Designing a minibinder against a DUF4783 domain-containing protein

Target, a DUF4783 domain-containing protein from Salinivirgaceae: MLKQIGTVLLLITAFHLHSQTALEMPKKLDLGIKKGDASIVARFFNENLEMAIEGDENIYSARQAEFVLQKFFRAHKPKSFYINHQGGKTNTSYIIGTLSTENGSFKMILLLKKSDISVKIHQLRIENE

Starting minibinder, 94 residues: SEEERILEEFRDLLEELRRIEDSEERQRRLKEYLEAFGRRQIRAGTRPSLVGRRFSLFVDLIKEVVAGAGQPEIAQELLQVLHEFIADYFNSLQ

Structure prediction before any mutation:
């Protein structure tokens, strides 16, 4: 009885997660953002990505984006990151969050896409709140 | 500006939508608007990151106009429609 109820609950939960189908933010990416560790975040950069920080927008290589993000984190050391909304489909997630830093709060927007076995950042936007 | 015009257009739509009693009609109307909006962005060659900014402003407006009018269940419904569309939009750009 208890094992069957637990099994049914797991199947229902798995079905609901599958039905909602949003690609989740990887734990390591979330940690990299919260720690202000640009090298950890950059492991998730696509080869090229659109990045916009405080109005300066460009298409960067992953290496260029890492240096730009590192500069931002040095100037605005993160204290916390709260996901205000996350939605999407199986292979795509659009995340809007609040990055609280030692000297201001920022809206942070990520577009994540999954190809094969890896999750990559295709867009990263950071704006004053 | 163009952004201000887009936001005023969307705000006007939201005021109309939040007064519609039929949930399916609200969702249908929002989907129609978003599809037309997306086609305009593609035709204009708007950068995907700028389109993403506009979507985030739509999220803010739904919270302000609909939830702010004391209709949080309608706001959640519209946000669900919007976020599903956002995913479809960016998936289609591949």
């Amino acid at each position: 009885m208890l094992k069957q109820i637990g099994t049914v609950l797991l199947l229902i939960t798995a079905f609901h997660l599958h039905s909602q189908t949003a690609l989740e933010m990887p734990k390591k990416l979330d940690l990299g953002i919260k720690k202000g560790d640009a090298s950890i975040v950059a492991r998730f950069f696509n080869e090229n990505l659109e990045m916009a920080i405080e109005g300066d927008e460009n298409i960067y290589s992953a290496r260029q984006a890492e240096f730009v993000l590192q500069k931002f984190f040095r100037a605005h050391k993160p204290k916390s990151f709260y996901i205000n909304h996350q939605g999407g489909k199986t292979n795509t997630s659009y995340i809007i969050g609040t990055l609280s830093t030692e000297n201001g709060s920022f809206k942070m927007i990520l577009l994540l896409k999954k190809s094969d076995i890896s999750v990559k950042i295709h867009q990263l936007r950071i704006e004053n709140e | 500006s163009e952004e201000e015009r887009i936001l005023e257009e969307f705000r006007d739509l939201l005021e109309e939508l939040r007064r519609i009693e039929d949930s399916e009609e609200r969702q249908r109307r929002l989907k129609e608007y978003l599809e037309a909006f997306g086609r305009r962005q593609i035709r204009a060659g708007t950068r995907p990151s700028l389109v993403g900014r506009r979507f985030s402003l739509f999220v803010d407006l739904i919270k302000e106009v609909v939830a702010g009018a004391g209709q949080p269940e309608i706001a959640q419904e519209l946000l669900q429609v919007l976020h599903e569309f956002i995913a479809d939009y960016f998936n289609s750009l591949q």

The site lies across the target's beta strands, where Tyr94, Ile96, Ile109 and Leu111 offer greasy surface among charged and polar residues such as Glu50, Glu57, His85, Lys89, Gln123 and Arg125. The binder meets it mainly with helices 3 and 4. All structures and binding outcomes here are computed predictions, and none comes from an experiment. Each step makes one change to the best design so far and is compared with that design.

Q: Is Pro48Lys predicted to improve binding, or to be a liability?

A: It is a predicted liability. Pro48, at the start of helix 3, rests against the target's Glu50, and with lysine the binder has no reliable placement. A positive charge might seem to suit glutamate, but the rigid proline ring may matter more for shaping this end of the helix.

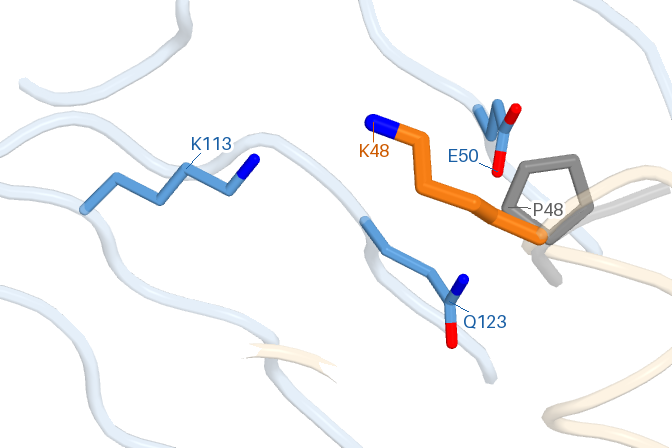
Pro48Lys, with the old side chain in gray, the new one in orange, and target Glu50, Lys113 and Gln123 in blue. Throughout, dashed lines are the polar contacts of just the one model drawn; the text counts only contacts that most of the models share.

Q: Is Gln94Asp tolerated without loss of predicted affinity?

A: Yes, predicted affinity is about unchanged. The binder's terminal glutamine only grazes the target's Lys113, whereas aspartate lies against it and forms a salt bridge. Binder Ser49 also gains a hydrogen bond to target Glu50. A charge pair at a loose chain end may be worth little, and the change is not kept.

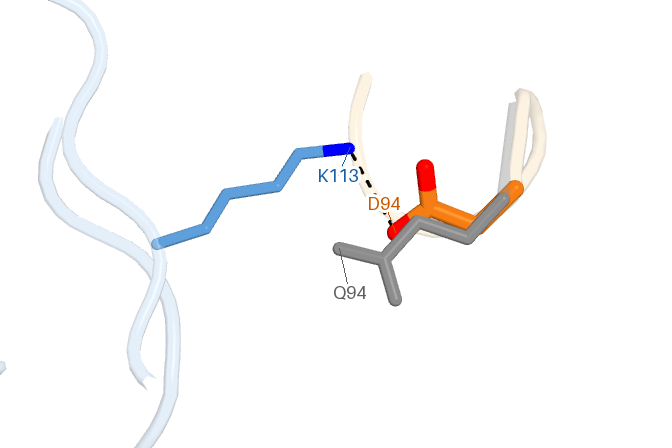
Gln94Asp beside target Lys113.

Q: What is the expected effect of Val59Thr on binding?

A: Binding is likely impaired. Val59 in helix 3 sits against the target's Ile96, and the threonine version yields no convincing complex. The two side chains are similar in shape, so the probable cost is putting a hydroxyl where a methyl met a hydrophobic neighbor.

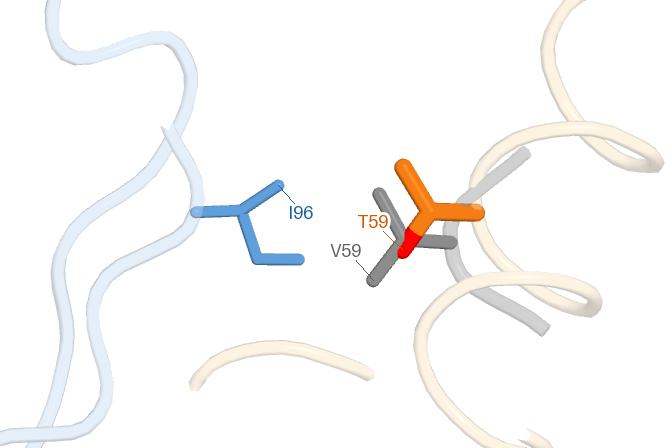
Val59Thr beside target Ile96.

Q: Does Arg47Asn help or hurt modelled binding?

A: It hurts. Arg47, in the loop before helix 3, only brushes the target's Glu50, Glu57 and Asn58, yet with asparagine the binder's position becomes uncertain. Such light contacts hardly explain the result, though a positive charge may be useful near these acidic residues.

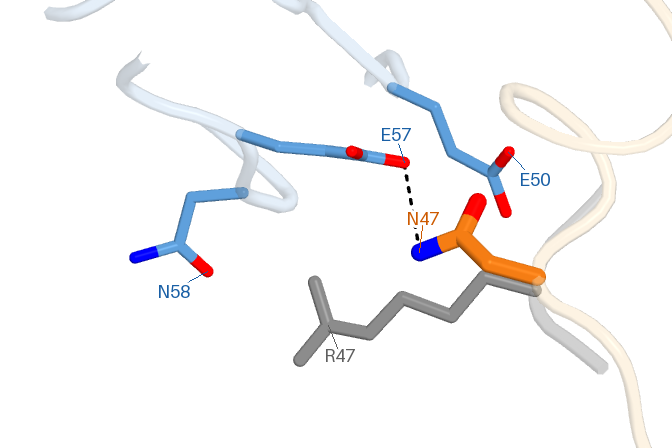
Arg47Asn with target Glu50, Glu57 and Asn58.

Q: Can the binder take Phe90Gln without losing predicted affinity?

A: No, affinity is predicted to fall. Phe90 in helix 4 presses against the target's Tyr94, Leu111 and Gln123 and makes a backbone hydrogen bond with its Lys113. With glutamine, no dependable bound arrangement emerges. A flexible polar amide is probably a poor substitute for a broad ring on this largely greasy patch.

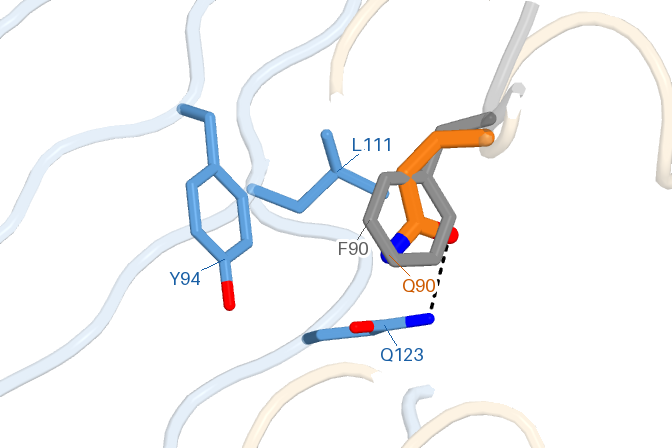
Phe90Gln with target Tyr94, Leu111 and Gln123.

Q: How is Asp88Tyr expected to compare with the best design so far?

A: It likely binds less well. Asp88 in helix 4 forms a salt bridge with the target's Lys89, and the tyrosine version cannot be placed with confidence. Either the missing charge or the added bulk could be responsible. The starting design remains the best so far.

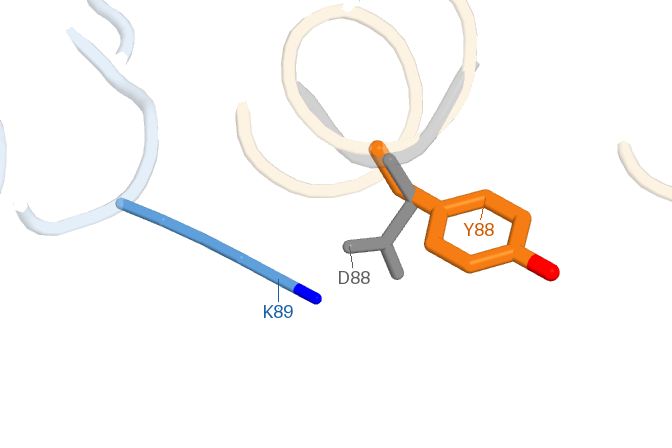
Asp88Tyr beside target Lys89.

Q: Is Gly52Ser a predicted improvement or a liability?

A: It is a large predicted improvement, and it is carried forward. Gly52 in helix 3 makes a backbone hydrogen bond with the target's Tyr94. Serine keeps that bond and adds one to the target's Gln123. Nearby, binder Phe55 now leans on target Tyr94, binder Ser56 gains a backbone hydrogen bond with the same tyrosine, and binder Ser49 bonds to target Glu50. The small hydroxyl seems to reach a polar partner without crowding, which may help the whole helix settle onto the strands.

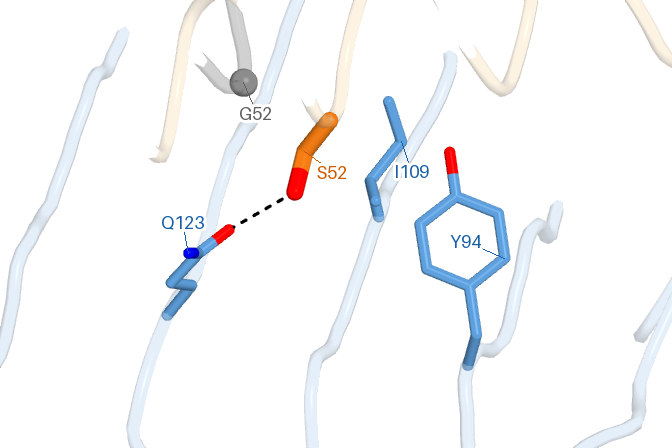
Gly52Ser with target Tyr94, Ile109 and Gln123.

Q: Is Ala67Gly tolerated without loss of computed affinity?

A: Yes, computed affinity stays about the same. Neither residue at this position late in helix 3 has a lasting contact with the target. Glycine tends to loosen helices, but no clear cost appears here. Alanine stays.

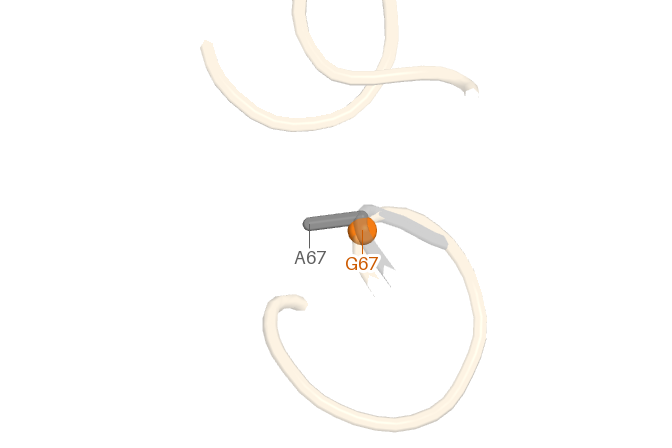
Ala67Gly, with the old binder laid onto the new pose and no target residue near enough to draw.

Q: What binding outcome is expected from Gln76Arg?

A: Binding is likely comparable. Neither glutamine nor arginine at this helix 4 position engages the target consistently, so the added charge apparently finds no useful partner. The change is set aside.

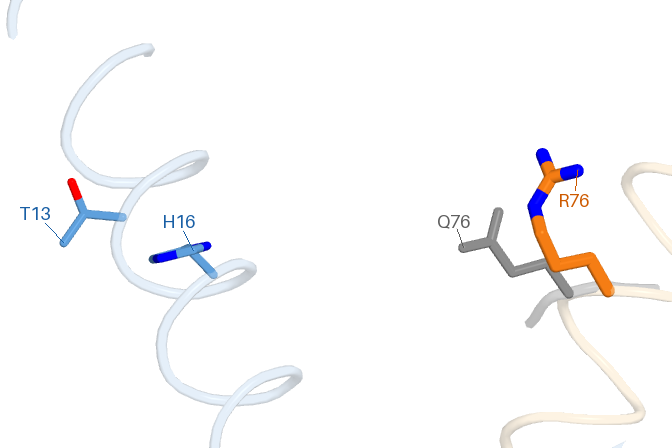
Gln76Arg with target Thr13 and His16.

Q: Does Gln94Ser improve predicted binding, or weaken it?

A: Neither, it is predicted to be neutral. Serine replaces the terminal glutamine's glancing touch on target Lys113 with a hydrogen bond. As with aspartate earlier, a more definite contact brings no clear gain, perhaps because water competes well for polar groups at a chain end. Glutamine is retained.

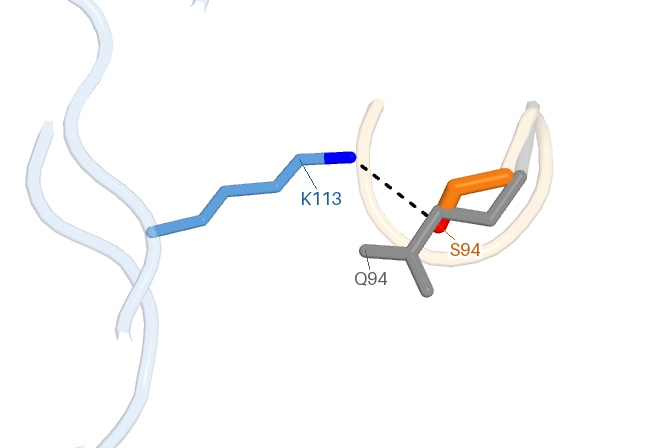
Gln94Ser beside target Lys113.

Q: Does predicted affinity hold up under Phe55Ile?

A: Yes, it is about unchanged. In helix 3, isoleucine lies against the target's Tyr94 as phenylalanine did. Binder Lys63 gains a hydrogen bond to the backbone of target Asn84, but binder Arg53 comes close to the like charge of target Arg125. Binder Ala87 also loses touch with target Gly88 and Thr92, as does binder Phe90 with target Gln123. These shifts may roughly cancel, and phenylalanine stays.

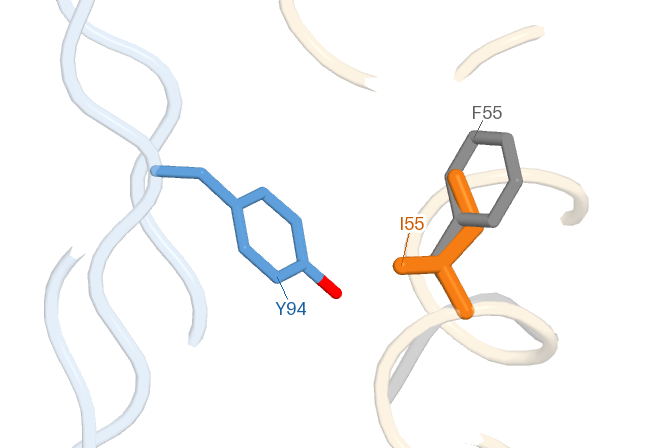
Phe55Ile beside target Tyr94.

Q: Where is Ala67Gln expected to stand against the best design so far?

A: It is likely about level. The longer polar side chain finds no stable partner on the target, just as alanine found none. Binder Ser49 loses its hydrogen bond to target Glu50 without evident cost. Position 67 appears to accept both smaller and larger residues, and the change is not adopted.

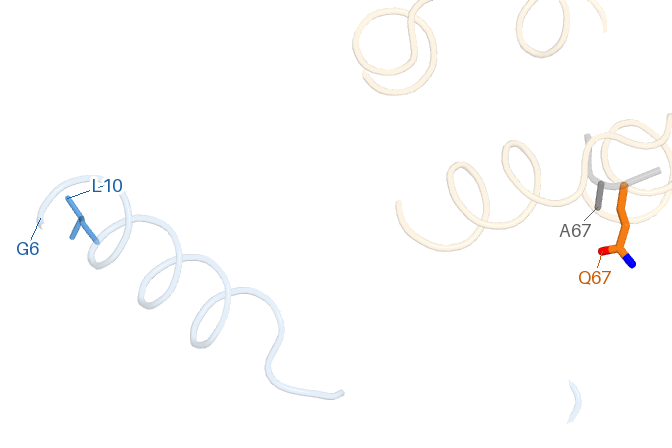
Ala67Gln with target Gly6 and Leu10.

Q: Is Gly68Asn an asset or a liability for modelled binding?

A: Neither, modelled binding is much the same. This helix 3 position has no persistent target contact with either residue. Binder Phe55 comes away from target Tyr94, which suggests that this contact is dispensable. Glycine remains.

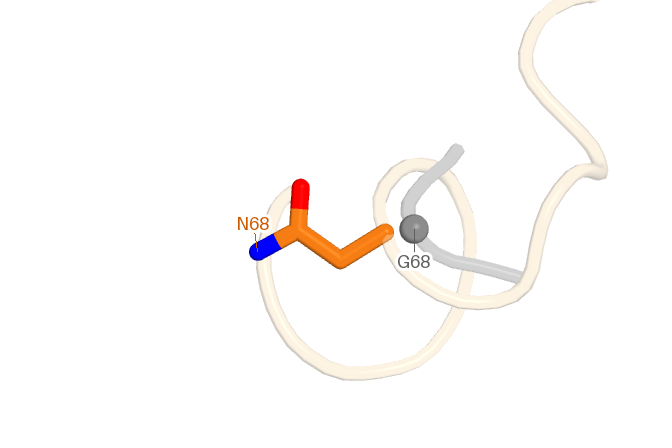
Gly68Asn, with no target residue close enough to show.

Q: With Ser52 now in the binder, is Asp88Tyr tolerated without loss of predicted affinity?

A: No, predicted affinity is lost again. The salt bridge to target Lys89 disappears, tyrosine makes no lasting contact in its place, and binder Phe55 leaves target Tyr94. Seeing a loss in both backgrounds supports the idea that this charge pair contributes.

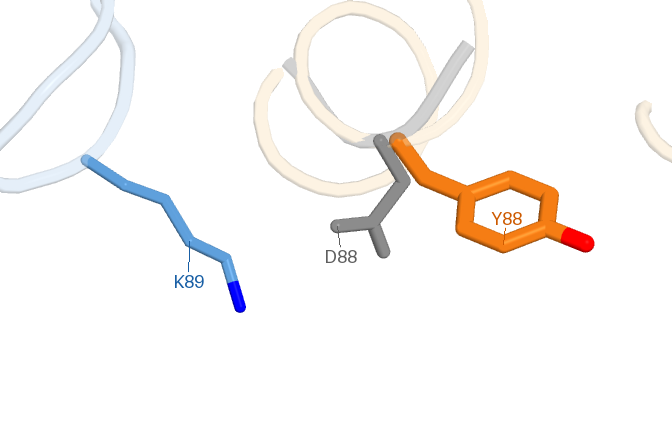
Asp88Tyr shown with target Lys89.

Q: What is Arg47His expected to do to binding?

A: Binding is likely weakened. In the best design so far, Arg47 lies along the target's Glu57 and forms a salt bridge with it. Histidine touches target Glu50 and Glu57 and hydrogen bonds to the latter, but the salt bridge is gone, and binder Ser49 loses packing and a hydrogen bond with target Glu50. Histidine is mostly uncharged and, like asparagine, shorter than arginine, so both results point to a need for positive charge with reach.

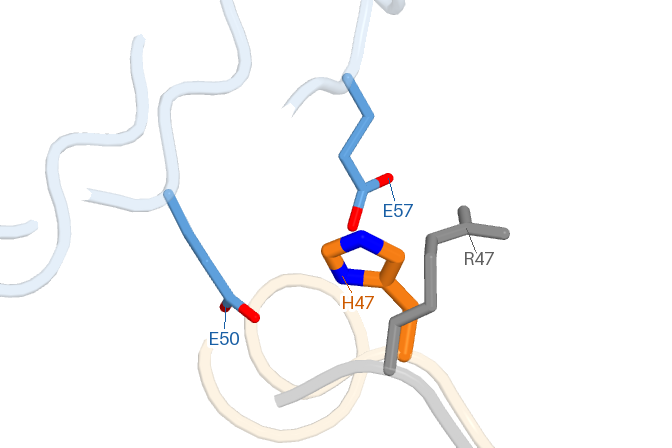
Arg47His with target Glu50 and Glu57.

Q: Is Ser49Ile predicted to improve binding, or to work against it?

A: It improves predicted binding and is kept alongside Ser52. Ser49, early in helix 3, hydrogen bonds to the target's Glu50, Glu57 and Arg125. Isoleucine gives up those bonds apart from a backbone one with Glu50, and nestles against the target's Glu50, Met51, Ala52, Glu57 and Gln123. Elsewhere, binder His83 gains contact with target Tyr94 as binder Phe55 loses it, and binder Arg53 nears the like-charged target Arg125. Even polar residues have carbon-rich stems, and covering that surface seems to be worth more here than serine's hydrogen bonds.

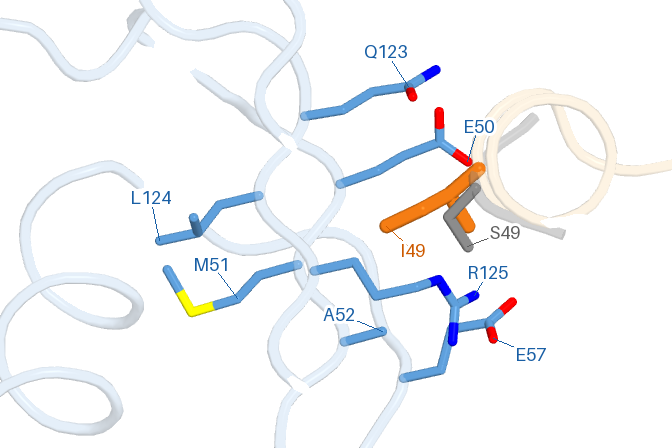
Ser49Ile with target Glu50, Met51, Ala52, Glu57, Gln123 and Arg125.

Q: Can Asp88Val be made without a cost in predicted affinity?

A: No, predicted affinity drops. Valine only skims the target's Lys89, where aspartate formed a salt bridge, and binder His83 parts from target Tyr94. A compact uncharged residue now falls short as the bulky tyrosine did, making lost charge a likelier explanation than size.

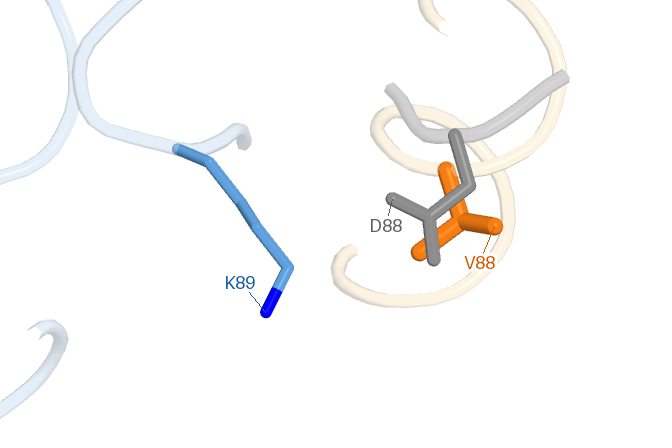
Asp88Val beside target Lys89.

Q: What is the expected outcome of Ser52Glu relative to the best design so far?

A: Binding is likely impaired by a large margin. Glutamate hydrogen bonds to the target's Tyr94, presses on that residue and on target Ile109, and forms a salt bridge with target Arg125. However, serine's bond to target Gln123 is lost, binder Ile49 lifts off target Glu57, and binder Ser56 loses its hydrogen bonds with target Tyr94 and Lys107. The long charged side chain probably wedges into too tight a space, making its own contacts at its neighbors' expense.

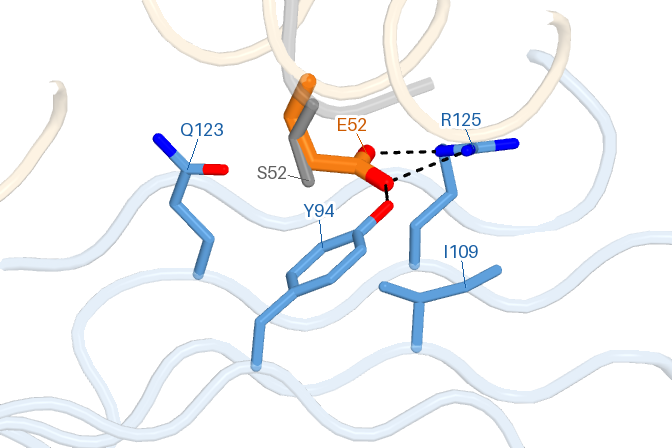
Ser52Glu with target Tyr94, Ile109, Gln123 and Arg125.

Q: Does His83Asp strengthen computed binding, or is it a liability?

A: It strengthens computed binding and is carried forward. His83 in helix 4 rests on the target's Gly87 and Tyr94. Aspartate stays against Gly87, leaves the tyrosine, and both touches and hydrogen bonds to the target's His85. Binder Lys63 also gains a hydrogen bond to the backbone of target Asn84. A short carboxylate is a good hydrogen bond acceptor and plausibly suits the target's histidine better than another histidine does.

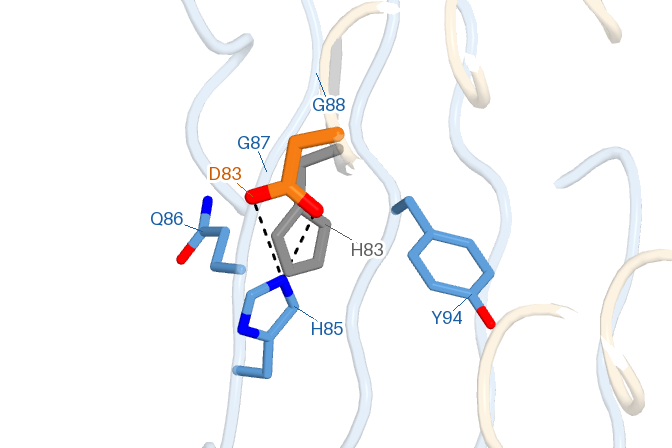
His83Asp with target His85, Gln86, Gly87, Gly88 and Tyr94.

The best design overall is Ser49Ile/Gly52Ser/His83Asp. It is predicted to bind far better than the starting design, and its interface is modelled with confidence.

Final sequence: SEEERILEEFRDLLEELRRIEDSEERQRRLKEYLEAFGRRQIRAGTRPILVSRRFSLFVDLIKEVVAGAGQPEIAQELLQVLDEFIADYFNSLQ

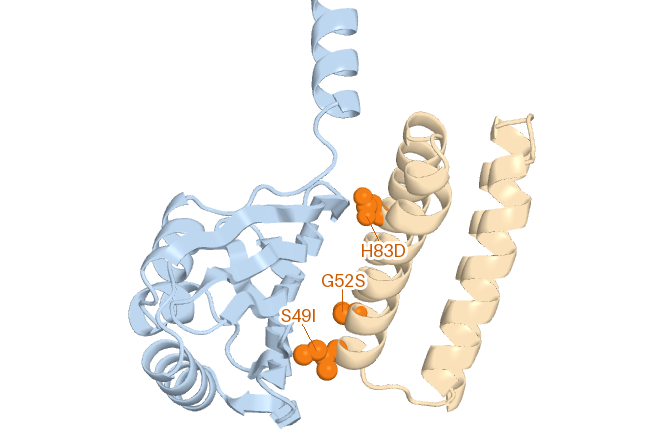
The whole final complex, with the target in pale blue, the binder in pale orange, and the side chains that differ from the start as orange spheres.

Q: What do the predictions favor in a binder for this target?

A: On helix 3, they favor a small hydrogen bonding residue at position 52, where serine reaches target Gln123, and a branched hydrophobic one at 49, where isoleucine covers the surface around target Met51 and Ala52. On helix 4, they favor aspartate at 83, facing target His85.

They also favor keeping the binder's Pro48 against target Glu50, its Val59 against target Ile96, and its Phe90 against target Leu111. The charges with the best support are binder Arg47 opposite target Glu57 and binder Asp88 opposite target Lys89. Binder Arg53 and Asp60 form salt bridges with target Glu127 and Lys107 respectively, though no step tests them.

The predictions argue against a long acidic side chain at binder position 52, polar replacements at 48, 59 or 90, and removal of the charge at 47 or 88. The changes tried at 55, 67, 68, 76 and 94 make little difference. A new hydrogen bond or salt bridge does not by itself mean better predicted binding, so each side chain is best judged by how it fits and by which neighboring contacts it preserves.